# Reading an Antibody Interface on a Phage Tail Assembly Protein

## The surface under the binder

The binder covers a mostly helical face of the target, a phage tail assembly protein from Comamonas. Greasy side chains dominate this face, with an arginine on one side and a cluster of acidic residues on the other. The binder is an antibody Fv, a heavy and a light chain that reach the target mainly through their variable loops, the CDRs.

Target sequence: MSNKTVENNDNSKSVTLDTPLTLPSGTVITTVIVRKPSAGALRGLALSDLLRLQTDAIQTILPRVTEPMIVKQEVQNLDPADLVQLGTAVSSFLLPKADRADFQSE

Starting binder, heavy then light chain: VH: QVQLKQSGPGLVQPSQSLSITCTVSGFSLTSYSVHWVRQSPGKGLEWLGVIMKSGFTFYNTPFTSRLSINKDNSKSQVFFKMNSLQSNDTAIYYCARMVLRRRGQGDYWGQGTLVTVSA VL: DILLTQSPVILSVSPGERVSFSCRASQSVGNAVHWYQQRTNGSPRLLIKYTSTLLDGIPSRFSGSGSGTDFTLSINSVESEDIADYYCQQPAPLLITFGAGTKLELK

Backbone model:
């Protein structure tokens, strides 16, 4: 299993941003990988706040689970539609597997 | 034929609890979520919460402290309980199977249960 | 929360006229808007899913359009049986919200 492509699976989701993000390095990010949160990534956060897409909770967790990492300052400047897209991807991992299909694009 | 049938109308005194049973037929509770919605003159249609096919429950924020939804898959029954009712909880309460995905075929609602909380 | 604002509050039309119902979302929902009809003393009935897809048994005089934040339900020739309240809904599984509704009445 050493060469498995990491795009959309049980442990990660790929999100294409509506508004590309330019990092301080000059790198432009158009696609972000959101990884399933570990218990450590959830520290200090209420799962219900994440499931309700509360802005503060989503902004706090995104630096912990995004690749490339989007630091909190950059998360605060995301287009609102992209914040919702990324938050939805994170929150889908918090549901029982049987229920996650209701959150997937068809 | 998909149906959701609710227990009958209720008069509830202030501070009392409301209980409604939604009995479903034509589908399995292990395959579909059941949602609860109420309708009142003051707030229109208001989503209350869901019990999902796994048994996971999630409640709209104003109701988290007093709402409890349970089910018995083998009896095809969903149980709605809300505590500490006040007059502004007077409404028609519905259980429903809602379209959540683009491929969903149809939306099915119970007949509604009129709940009146006495003044 | 995603707020849905419906306008107008009341539509008064003559039979046979075309009518349109407006629903505006507080943020983009893509095409994830459903339309419901509710007749007096009836339960809500889903007419249209995902902006424009009519459910089985819904008359072809009903249509839906829109994307992003602005959505429209239309009836191309109103009939007396269409007298009802009409609601838009965004169907996010854990954040379902409804508009306040538009009442359709005949002159």
């Amino acid at each position: 299993m050493s060469n498995k492509t990491v795009e959309n699976n049980d442990n990660s989701k790929s999100v294409t941003l509506d508004t590309p993000l330019t990092l301080p390095s000059g790198t432009v990010i158009t696609t972000v990988i959101v990884r399933k949160p570990s218990a450590g990534a959830l520290r200090g956060l209420a799962l219900s706040d994440l499931l309700r897409l509360q802005t503060d909770a989503i902004q706090t967790i995104l630096p912990r689970v995004t690749e490339p990492m989007i630091v909190k300052q950059e998360v605060q400047n995301l287009d609102p539609a992209d914040l919702v897209q990324l938050g939805t991807a994170v929150s889908s991992f918090l549901l029982p597997k049987a229920d996650r299909a209701d959150f997937q694009s068809e | 034929q998909v149906q959701l049938k609710q227990s009958g109308p209720g008069l509830v005194q202030p501070s009392q609890s409301l209980s409604i049973t939604c009995t479903v037929s034509g589908f399995s509770l292990t395959s579909y979520s059941v949602h609860w919605v109420r309708q009142s003159p003051g707030k229109g249609l208001e989503w209350l919460g869901v019990i999902m096919k796994s048994g996971f429950t999630f409640y709209n924020t104003p109701f988290t402290s007093r709402l409890s939804i349970n089910k018995d898959n083998s009896k095809s029954q969903v149980f709605f309980k809300m505590n500490s009712l006040q007059s502004n909880d007077t409404a028609i309460y519905y259980c429903a199977r809602m379209v959540l995905r683009r491929r969903g075929q149809g939306d099915y609602w119970g007949q509604g249960t009129l709940v009146t909380v006495s003044a | 929360d995603i707020l849905l604002t419906q306008s107008p509050v009341i539509l008064s039309v003559s039979p046979g006229e075309r009518v349109s119902f407006s629903c505006r979302a507080s943020q983009s929902v893509g095409n994830a808007v459903h339309w419901y009809q509710q007749r007096t003393n009836g339960s809500p009935r889903l007419l249209i899913k995902y902006t424009s897809t009519l459910l089985d048994g819904i008359p072809s005089r009903f249509s839906g359009s829109g994307s992003g934040t602005d959505f429209t339900l239309s009836i191309n020739s109103v009939e007396s049986e269409d007298i009802a309240d009409y609601y838009c809904q965004q169907p996010a599984p854990l954040l379902i919200t409804f508009g306040a509704g538009t009442k359709l009445e005949l002159k």

Residues are numbered straight along each chain. In the starting model, the heavy chain leans on target Leu95, Pro96, Asp99 and Asp102, while both chains meet target Leu51 and Arg52.

All structures and binding effects here are computed predictions; nothing was measured in the laboratory. Each step makes one or more substitutions in the parent, meaning the best design so far. Try to guess each answer before reading it.

## CDR-H2 and the light-chain loops

Q: Step 1. Would it be possible for you to tell me how binding shifts, if at all, with the heavy Phe58 to Glu variant, in CDR-H2?

A: Predicted binding shifts downward, so the parent stays as it was. Phe58 packs against target Leu51 and Arg52; the model cannot place Glu58 reliably. Glu could in principle attract Arg52, but it gives up the greasy aromatic ring that suits Leu51, and that loss probably matters more.

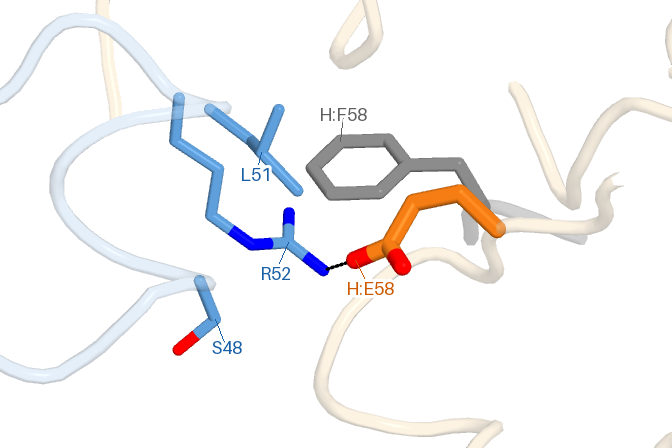
Heavy Phe58 to Glu, with the old side chain gray, the new one orange and target Ser48, Leu51 and Arg52 blue. These views use one predicted model apiece and draw its polar contacts as dashes; the text follows the consensus of the predictions, so the two can differ.

Q: Step 2. Predict the consequence of light Ser28 to Asn and Gly30 to Leu, both in CDR-L1, plus light Ala92 to Val in CDR-L3, for target engagement.

A: Probably stronger engagement, and all three substitutions go into the new parent. None of the original residues holds a steady contact. Afterwards Asn28 rests on target Ala81, Leu30 packs against Val84 and Gln85, and Val92 lightly meets Leu53, Val84 and Thr88. The added greasy surface near Val84 likely helps, but the three arrive together, so no single one earns the credit.

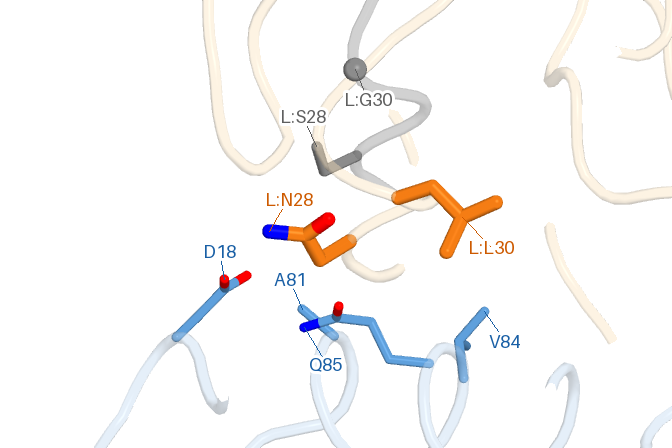
Light Ser28 to Asn and Gly30 to Leu, with target Asp18, Ala81, Val84 and Gln85.

Q: Step 3. Would heavy Phe56 to Met, in CDR-H2, strengthen how the binder grips the target?

A: No, it weakens the predicted grip, and the parent is kept. Phe56 lies against target Leu95 and Pro96, whereas Met56 has no dependable position in the model. Met is also greasy, so the likely loss is the flat aromatic ring.

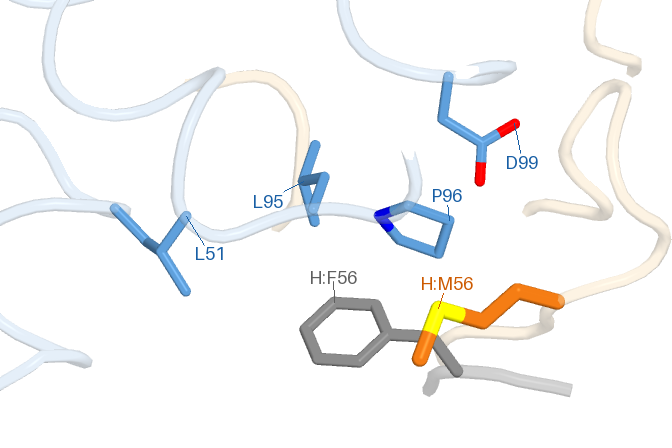
Heavy Phe56 to Met, with target Leu51, Leu95, Pro96 and Asp99.

Q: Step 4. Does light Leu30 to Ile, in CDR-L1, compromise binding relative to the parent?

A: No, it is predicted to match it, and the parent keeps Leu30. Leu30 packs against target Val84 and Gln85; Ile30 holds no steady contact. Elsewhere, the backbone of heavy Lys53 gains a hydrogen bond to target Asp99, which may offset the loss.

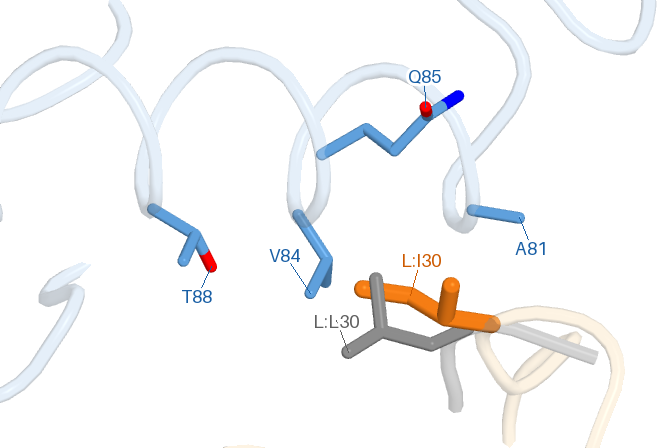
Light Leu30 to Ile, with target Ala81, Val84, Gln85 and Thr88.

Q: Step 5. I wonder if you could help me understand the effect of light Leu95 to Trp, in CDR-L3, on how well the binder recognises the target.

A: Predicted recognition suffers, and the parent is unchanged. Leu95 packs on target Arg52 and Leu53. Trp95 keeps only a slight touch on Arg52, and the whole binder shifts in the model. Trp is much larger than Leu, so it is probably too bulky for this spot.

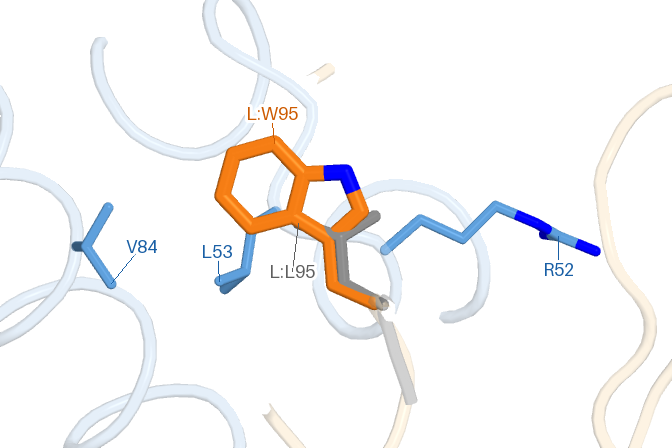
Light Leu95 to Trp, with target Arg52, Leu53 and Val84.

## The tip of CDR-H2

Q: Step 6. Characterise the effect of heavy Phe56 to Leu, in CDR-H2, on binding to the target.

A: Unfavourable: binding is predicted to suffer, and Phe56 stays in the parent. The ring's contacts with target Leu95 and Pro96 give way to a Leu the model cannot settle. As with Met, a greasy side chain without a ring seems not to be enough here.

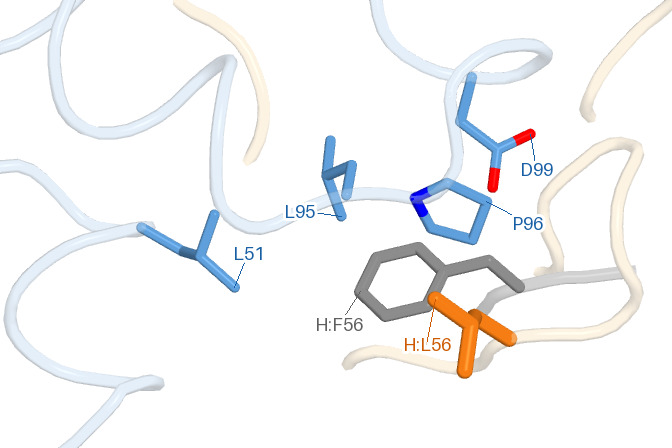
Heavy Phe56 to Leu, with target Leu51, Leu95, Pro96 and Asp99.

Q: Step 7. How does binding shift, if at all, with heavy Phe56 to Asn, at the same CDR-H2 position?

A: It shifts sharply downward in the prediction, and the parent remains. Asn56 has no reliable placement where Phe56 packed on target Leu95 and Pro96. Asn lacks the ring and is polar as well, a poor match for two greasy neighbours, which may be why the predicted drop is larger than with Met or Leu.

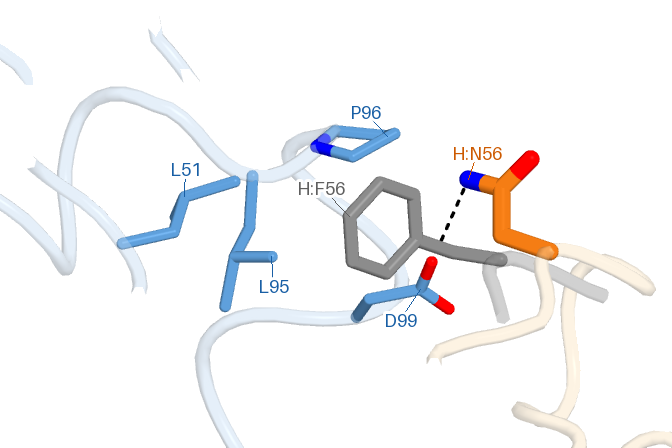
Heavy Phe56 to Asn, with target Leu51, Leu95, Pro96 and Asp99.

## Loops from both chains

Q: Step 8. Predict the consequence of three substitutions for target engagement: heavy Arg102 to Ser in CDR-H3, light Leu30 to Phe in CDR-L1 and light Leu95 to Arg in CDR-L3.

A: Probably much weaker engagement, so none is carried forward. In the parent, Arg102 packs on target Ser105, Leu30 on Val84 and Gln85, and Leu95 on Arg52 and Leu53. None of the three replacements is placed with confidence. Arg95 would bring positive charge towards the positive Arg52, a plausible problem, but the blame cannot be divided among the three.

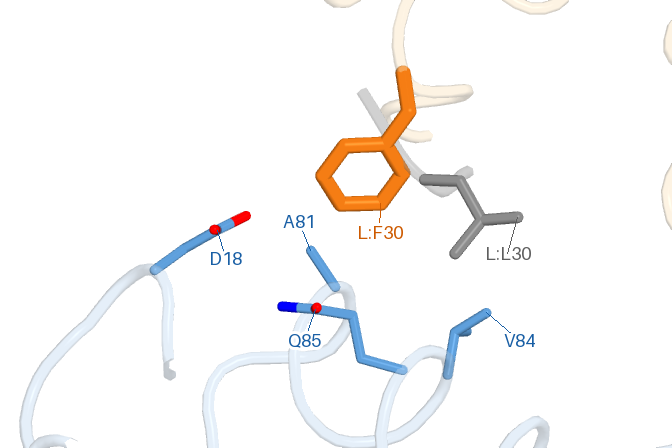
Light Leu30 to Phe, with target Asp18, Ala81, Val84 and Gln85.

Q: Step 9. Would heavy Phe58 to Glu in CDR-H2, now made in the parent that carries the step 2 substitutions, strengthen how the binder grips the target?

A: No, it again weakens the predicted grip, and Phe58 stays. Its packing on target Leu51 and Arg52 is replaced by a Glu without a trustworthy position. The altered light chain does not remove the apparent need for a greasy ring here.

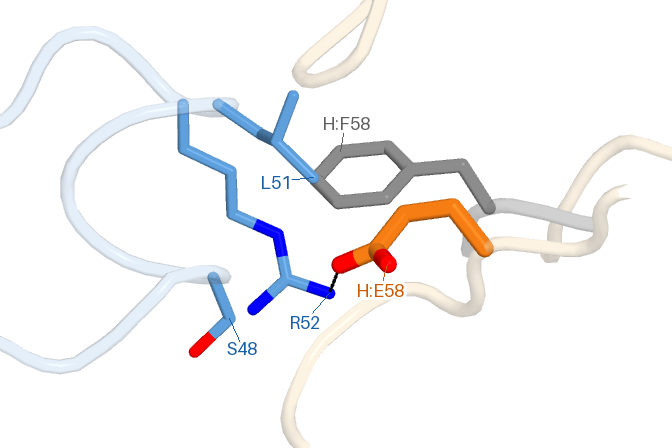
Heavy Phe58 to Glu in the newer parent, with target Ser48, Leu51 and Arg52.

Q: Step 10. Does light Leu95 to Ile, in CDR-L3, compromise binding relative to the parent?

A: No, it is a predicted improvement, and Ile95 joins the parent. Leu95 packs on target Arg52 and Leu53; Ile95 keeps Arg52 but loses the packing on Leu53. The contacts therefore do not explain the gain. They show only that a similar-sized greasy side chain still fits beside Arg52.

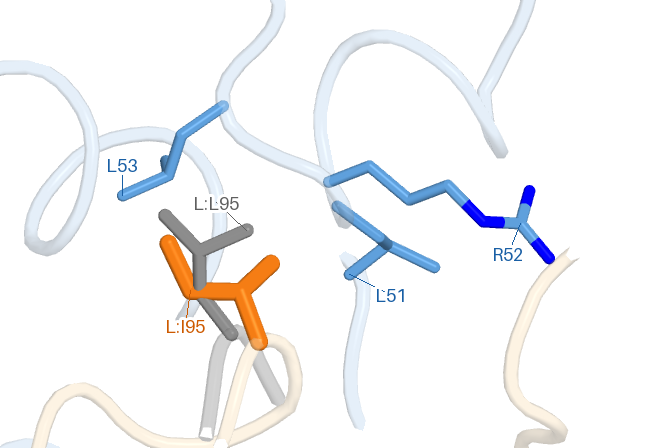
Light Leu95 to Ile, with target Leu51, Arg52 and Leu53.

## CDR-H3 and its surroundings

Q: Step 11. What is the effect of heavy Leu100 to Pro, in CDR-H3, on how well the binder recognises the target?

A: Recognition looks essentially the same in the prediction, and the parent keeps Leu100. Leu100 packs on target Asp102, while Pro100 has no steady contact; heavy Arg103 also stops packing on Glu106. A greasy Leu gains little from a charged Asp, which may be why its loss costs so little.

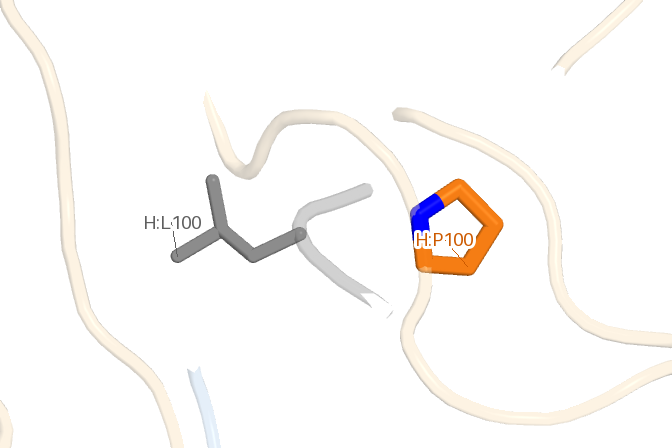
Heavy Leu100 to Pro, with the old binder laid onto the new pose and no target residue close enough to be drawn.

Q: Step 12. Characterise the effect of heavy Ser54 to Arg, Phe56 to Pro and Phe58 to Gln, all in CDR-H2, on binding to the target.

A: Unfavourable: binding is predicted to suffer, and the parent stands. Ser54 hydrogen-bonds to target Asp99 through both backbone and side chain and packs on Pro96, while the two Phe rings cover Leu51, Arg52, Leu95 and Pro96. The new model sits differently: Arg54 and Pro56 only graze target Arg100, and Gln58 grazes Leu95. Losing two aromatic rings at once is a likely factor, though the shares cannot be separated.

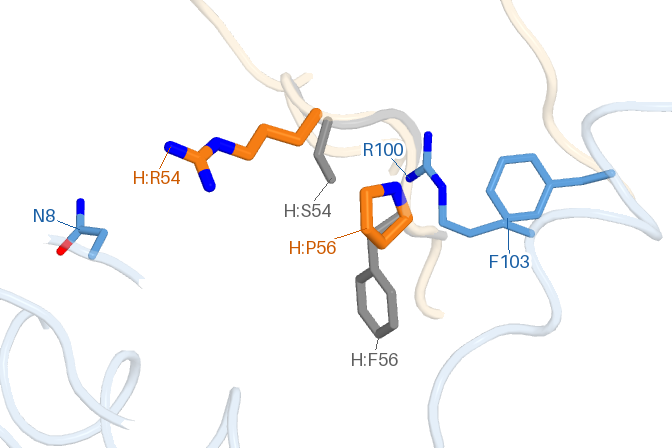
Heavy Ser54 to Arg and Phe56 to Pro, with the old binder laid onto the new pose and target Asn8, Arg100 and Phe103.

Q: Step 13. How does binding shift, if at all, with heavy Arg101 to Leu in CDR-H3, light Asn28 to Arg in CDR-L1 and light Leu94 to Ile in CDR-L3?

A: It is predicted to shift downward, and all three are dropped. Arg101 lightly touches target Ala101, Asp102 and Gln104; Leu101 packs on Phe103 instead. Arg28 stays on Ala81. Ile94 keeps Phe103 and gains Leu95 but loses Leu51. Elsewhere, light Pro93 gains Leu53, while heavy Met52 loses Asp102 and light Leu30 loses Val84. Removing a positive charge near Asp102 may hurt, but the substitutions are not tested apart.

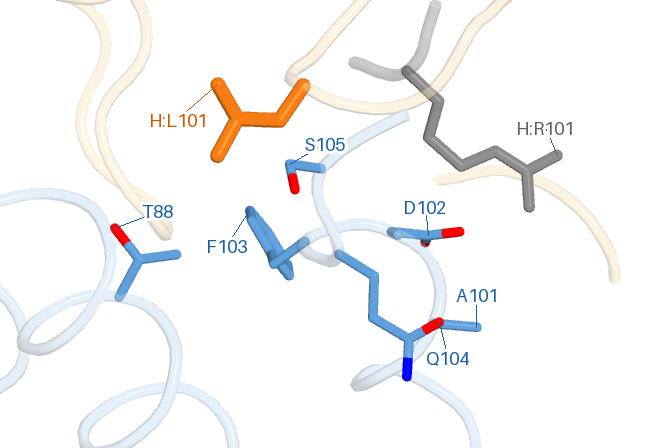
Heavy Arg101 to Leu, with target Thr88, Ala101, Asp102, Phe103, Gln104 and Ser105.

## CDR-L3 beside the arginine

Q: Step 14. Predict the consequence of light Pro93 to Ala, in CDR-L3, for target engagement.

A: Probably much stronger engagement, and Ala93 enters the parent. Pro93 packs on target Phe103; Ala93 packs on Arg52 and Leu53 instead. The heavy chain resettles too: Met52 reaches Phe103, Lys53 forms a salt bridge with Asp102, and Phe58 trades Leu51 and Arg52 for Leu95, while Ser54 no longer packs on Pro96. The smaller Ala possibly lets the two chains settle better together.

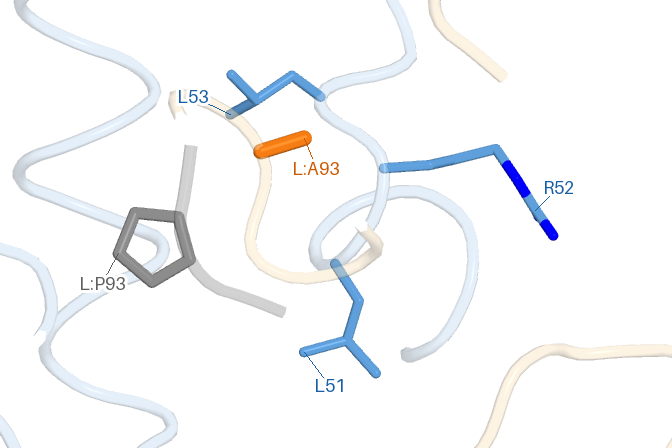
Light Pro93 to Ala, with the old binder laid onto the new pose and target Leu51, Arg52 and Leu53.

## The acidic side of the surface

Q: Step 15. Would heavy Ser54 to Met in CDR-H2, with heavy Arg101 to Val and Arg103 to Lys in CDR-H3, strengthen how the binder grips the target?

A: No, it greatly weakens the predicted grip, and the parent is retained. Met54 keeps the backbone hydrogen bond to target Asp99 and packs on Ala98 and Asp99, but the side-chain hydrogen bond is gone. Val101 packs on Ala101, Asp102, Phe103 and Gln104, Lys103 loses Arg103's faint touch on Glu106, and heavy Met52 gains Leu95. Packing even grows, so the likelier cost is polar: a hydrogen bond and a positive charge lost beside acidic residues. The split between them is unknown.

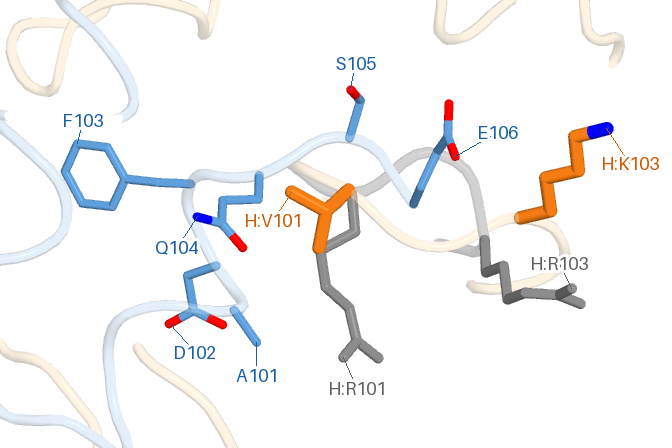
Heavy Arg101 to Val and Arg103 to Lys, with target Ala101, Asp102, Phe103, Gln104, Ser105 and Glu106.

Q: Step 16. Does heavy Gly106 to Asp, in CDR-H3, compromise binding relative to the parent?

A: No, it is predicted to match it, and Gly106 is kept. Neither residue steadily touches the target. Around them, heavy Lys53 swaps its salt bridge with target Asp102 for packing on Ala98, Asn60 gains a hydrogen bond to Arg52, and Leu100 replaces Arg101 in packing on Asp102. These changes seem to balance out.

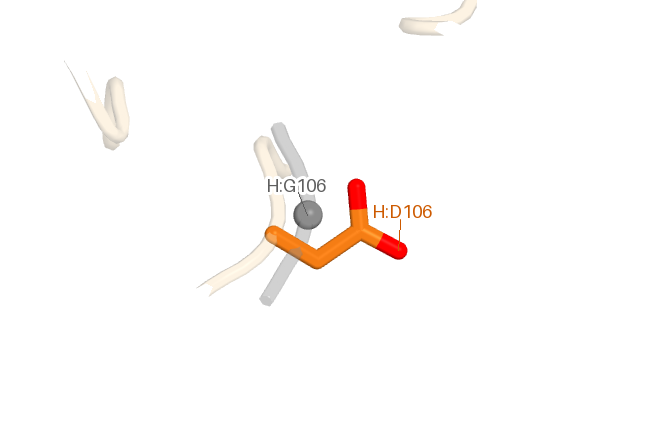
Heavy Gly106 to Asp, with no target residue close enough to be drawn.

Q: Step 17. What is the effect of heavy Arg103 to Lys alone, in CDR-H3, on how well the binder recognises the target?

A: Predicted recognition is essentially unaltered, and the parent keeps Arg103. Both side chains only brush target Glu106. Both are positively charged, so the swap preserves what little the position offers.

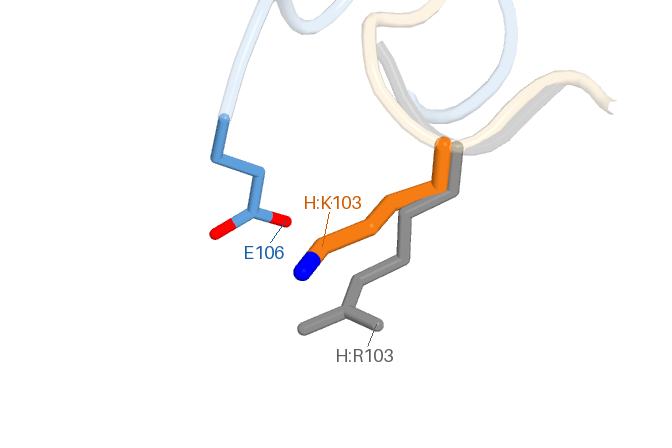
Heavy Arg103 to Lys, with target Glu106.

## The whole interface

The best design is the parent from step 14, predicted to bind far better than the start. It carries five substitutions, all in the light chain: Ser28 to Asn, Gly30 to Leu, Ala92 to Val, Pro93 to Ala and Leu95 to Ile.

Final binder, heavy then light chain: VH: QVQLKQSGPGLVQPSQSLSITCTVSGFSLTSYSVHWVRQSPGKGLEWLGVIMKSGFTFYNTPFTSRLSINKDNSKSQVFFKMNSLQSNDTAIYYCARMVLRRRGQGDYWGQGTLVTVSA VL: DILLTQSPVILSVSPGERVSFSCRASQNVLNAVHWYQQRTNGSPRLLIKYTSTLLDGIPSRFSGSGSGTDFTLSINSVESEDIADYYCQQPVALIITFGAGTKLELK

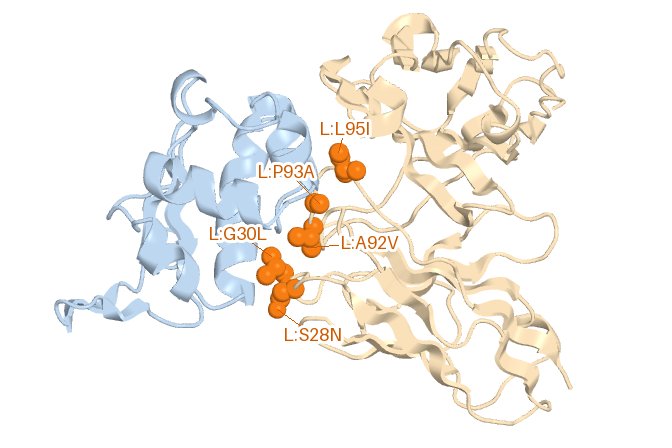
The whole final complex, with the target pale blue, the binder pale orange and the side chains that differ from the start as orange spheres.

## What this target wants from a binder

The predictions favor aromatic rings at heavy 56 and 58. Phe56 covers target Leu95 and Pro96, and Met, Leu and Asn each do worse there alone. Phe58 should not become Glu. Other aromatics are untested at both positions.

Near target Leu51, Arg52 and Leu53, the light chain favors compact, uncharged side chains: Ala at 93 and Ile at 95, where Leu is second best and Trp too much. Arg at 95 appears only in a failing combination, so caution there is reasonable rather than proven. Light Leu94 also covers Leu51 and is best left alone, on similarly mixed evidence.

Along target Ala81, Val84 and Gln85, a greasy light residue 30 looks useful. Leu and Ile are predicted to perform alike, while Phe is tried only in a losing group. Asn28 and Val92 come with Leu30, so their own value is unknown.

Facing target Asp99 and Asp102, keep heavy Ser54 for its hydrogen bonds and Arg101 for its positive charge. Replacements at both do poorly, but always in company. Heavy 100, 103 and 106 tolerate the single changes tried, so they offer less to gain or lose.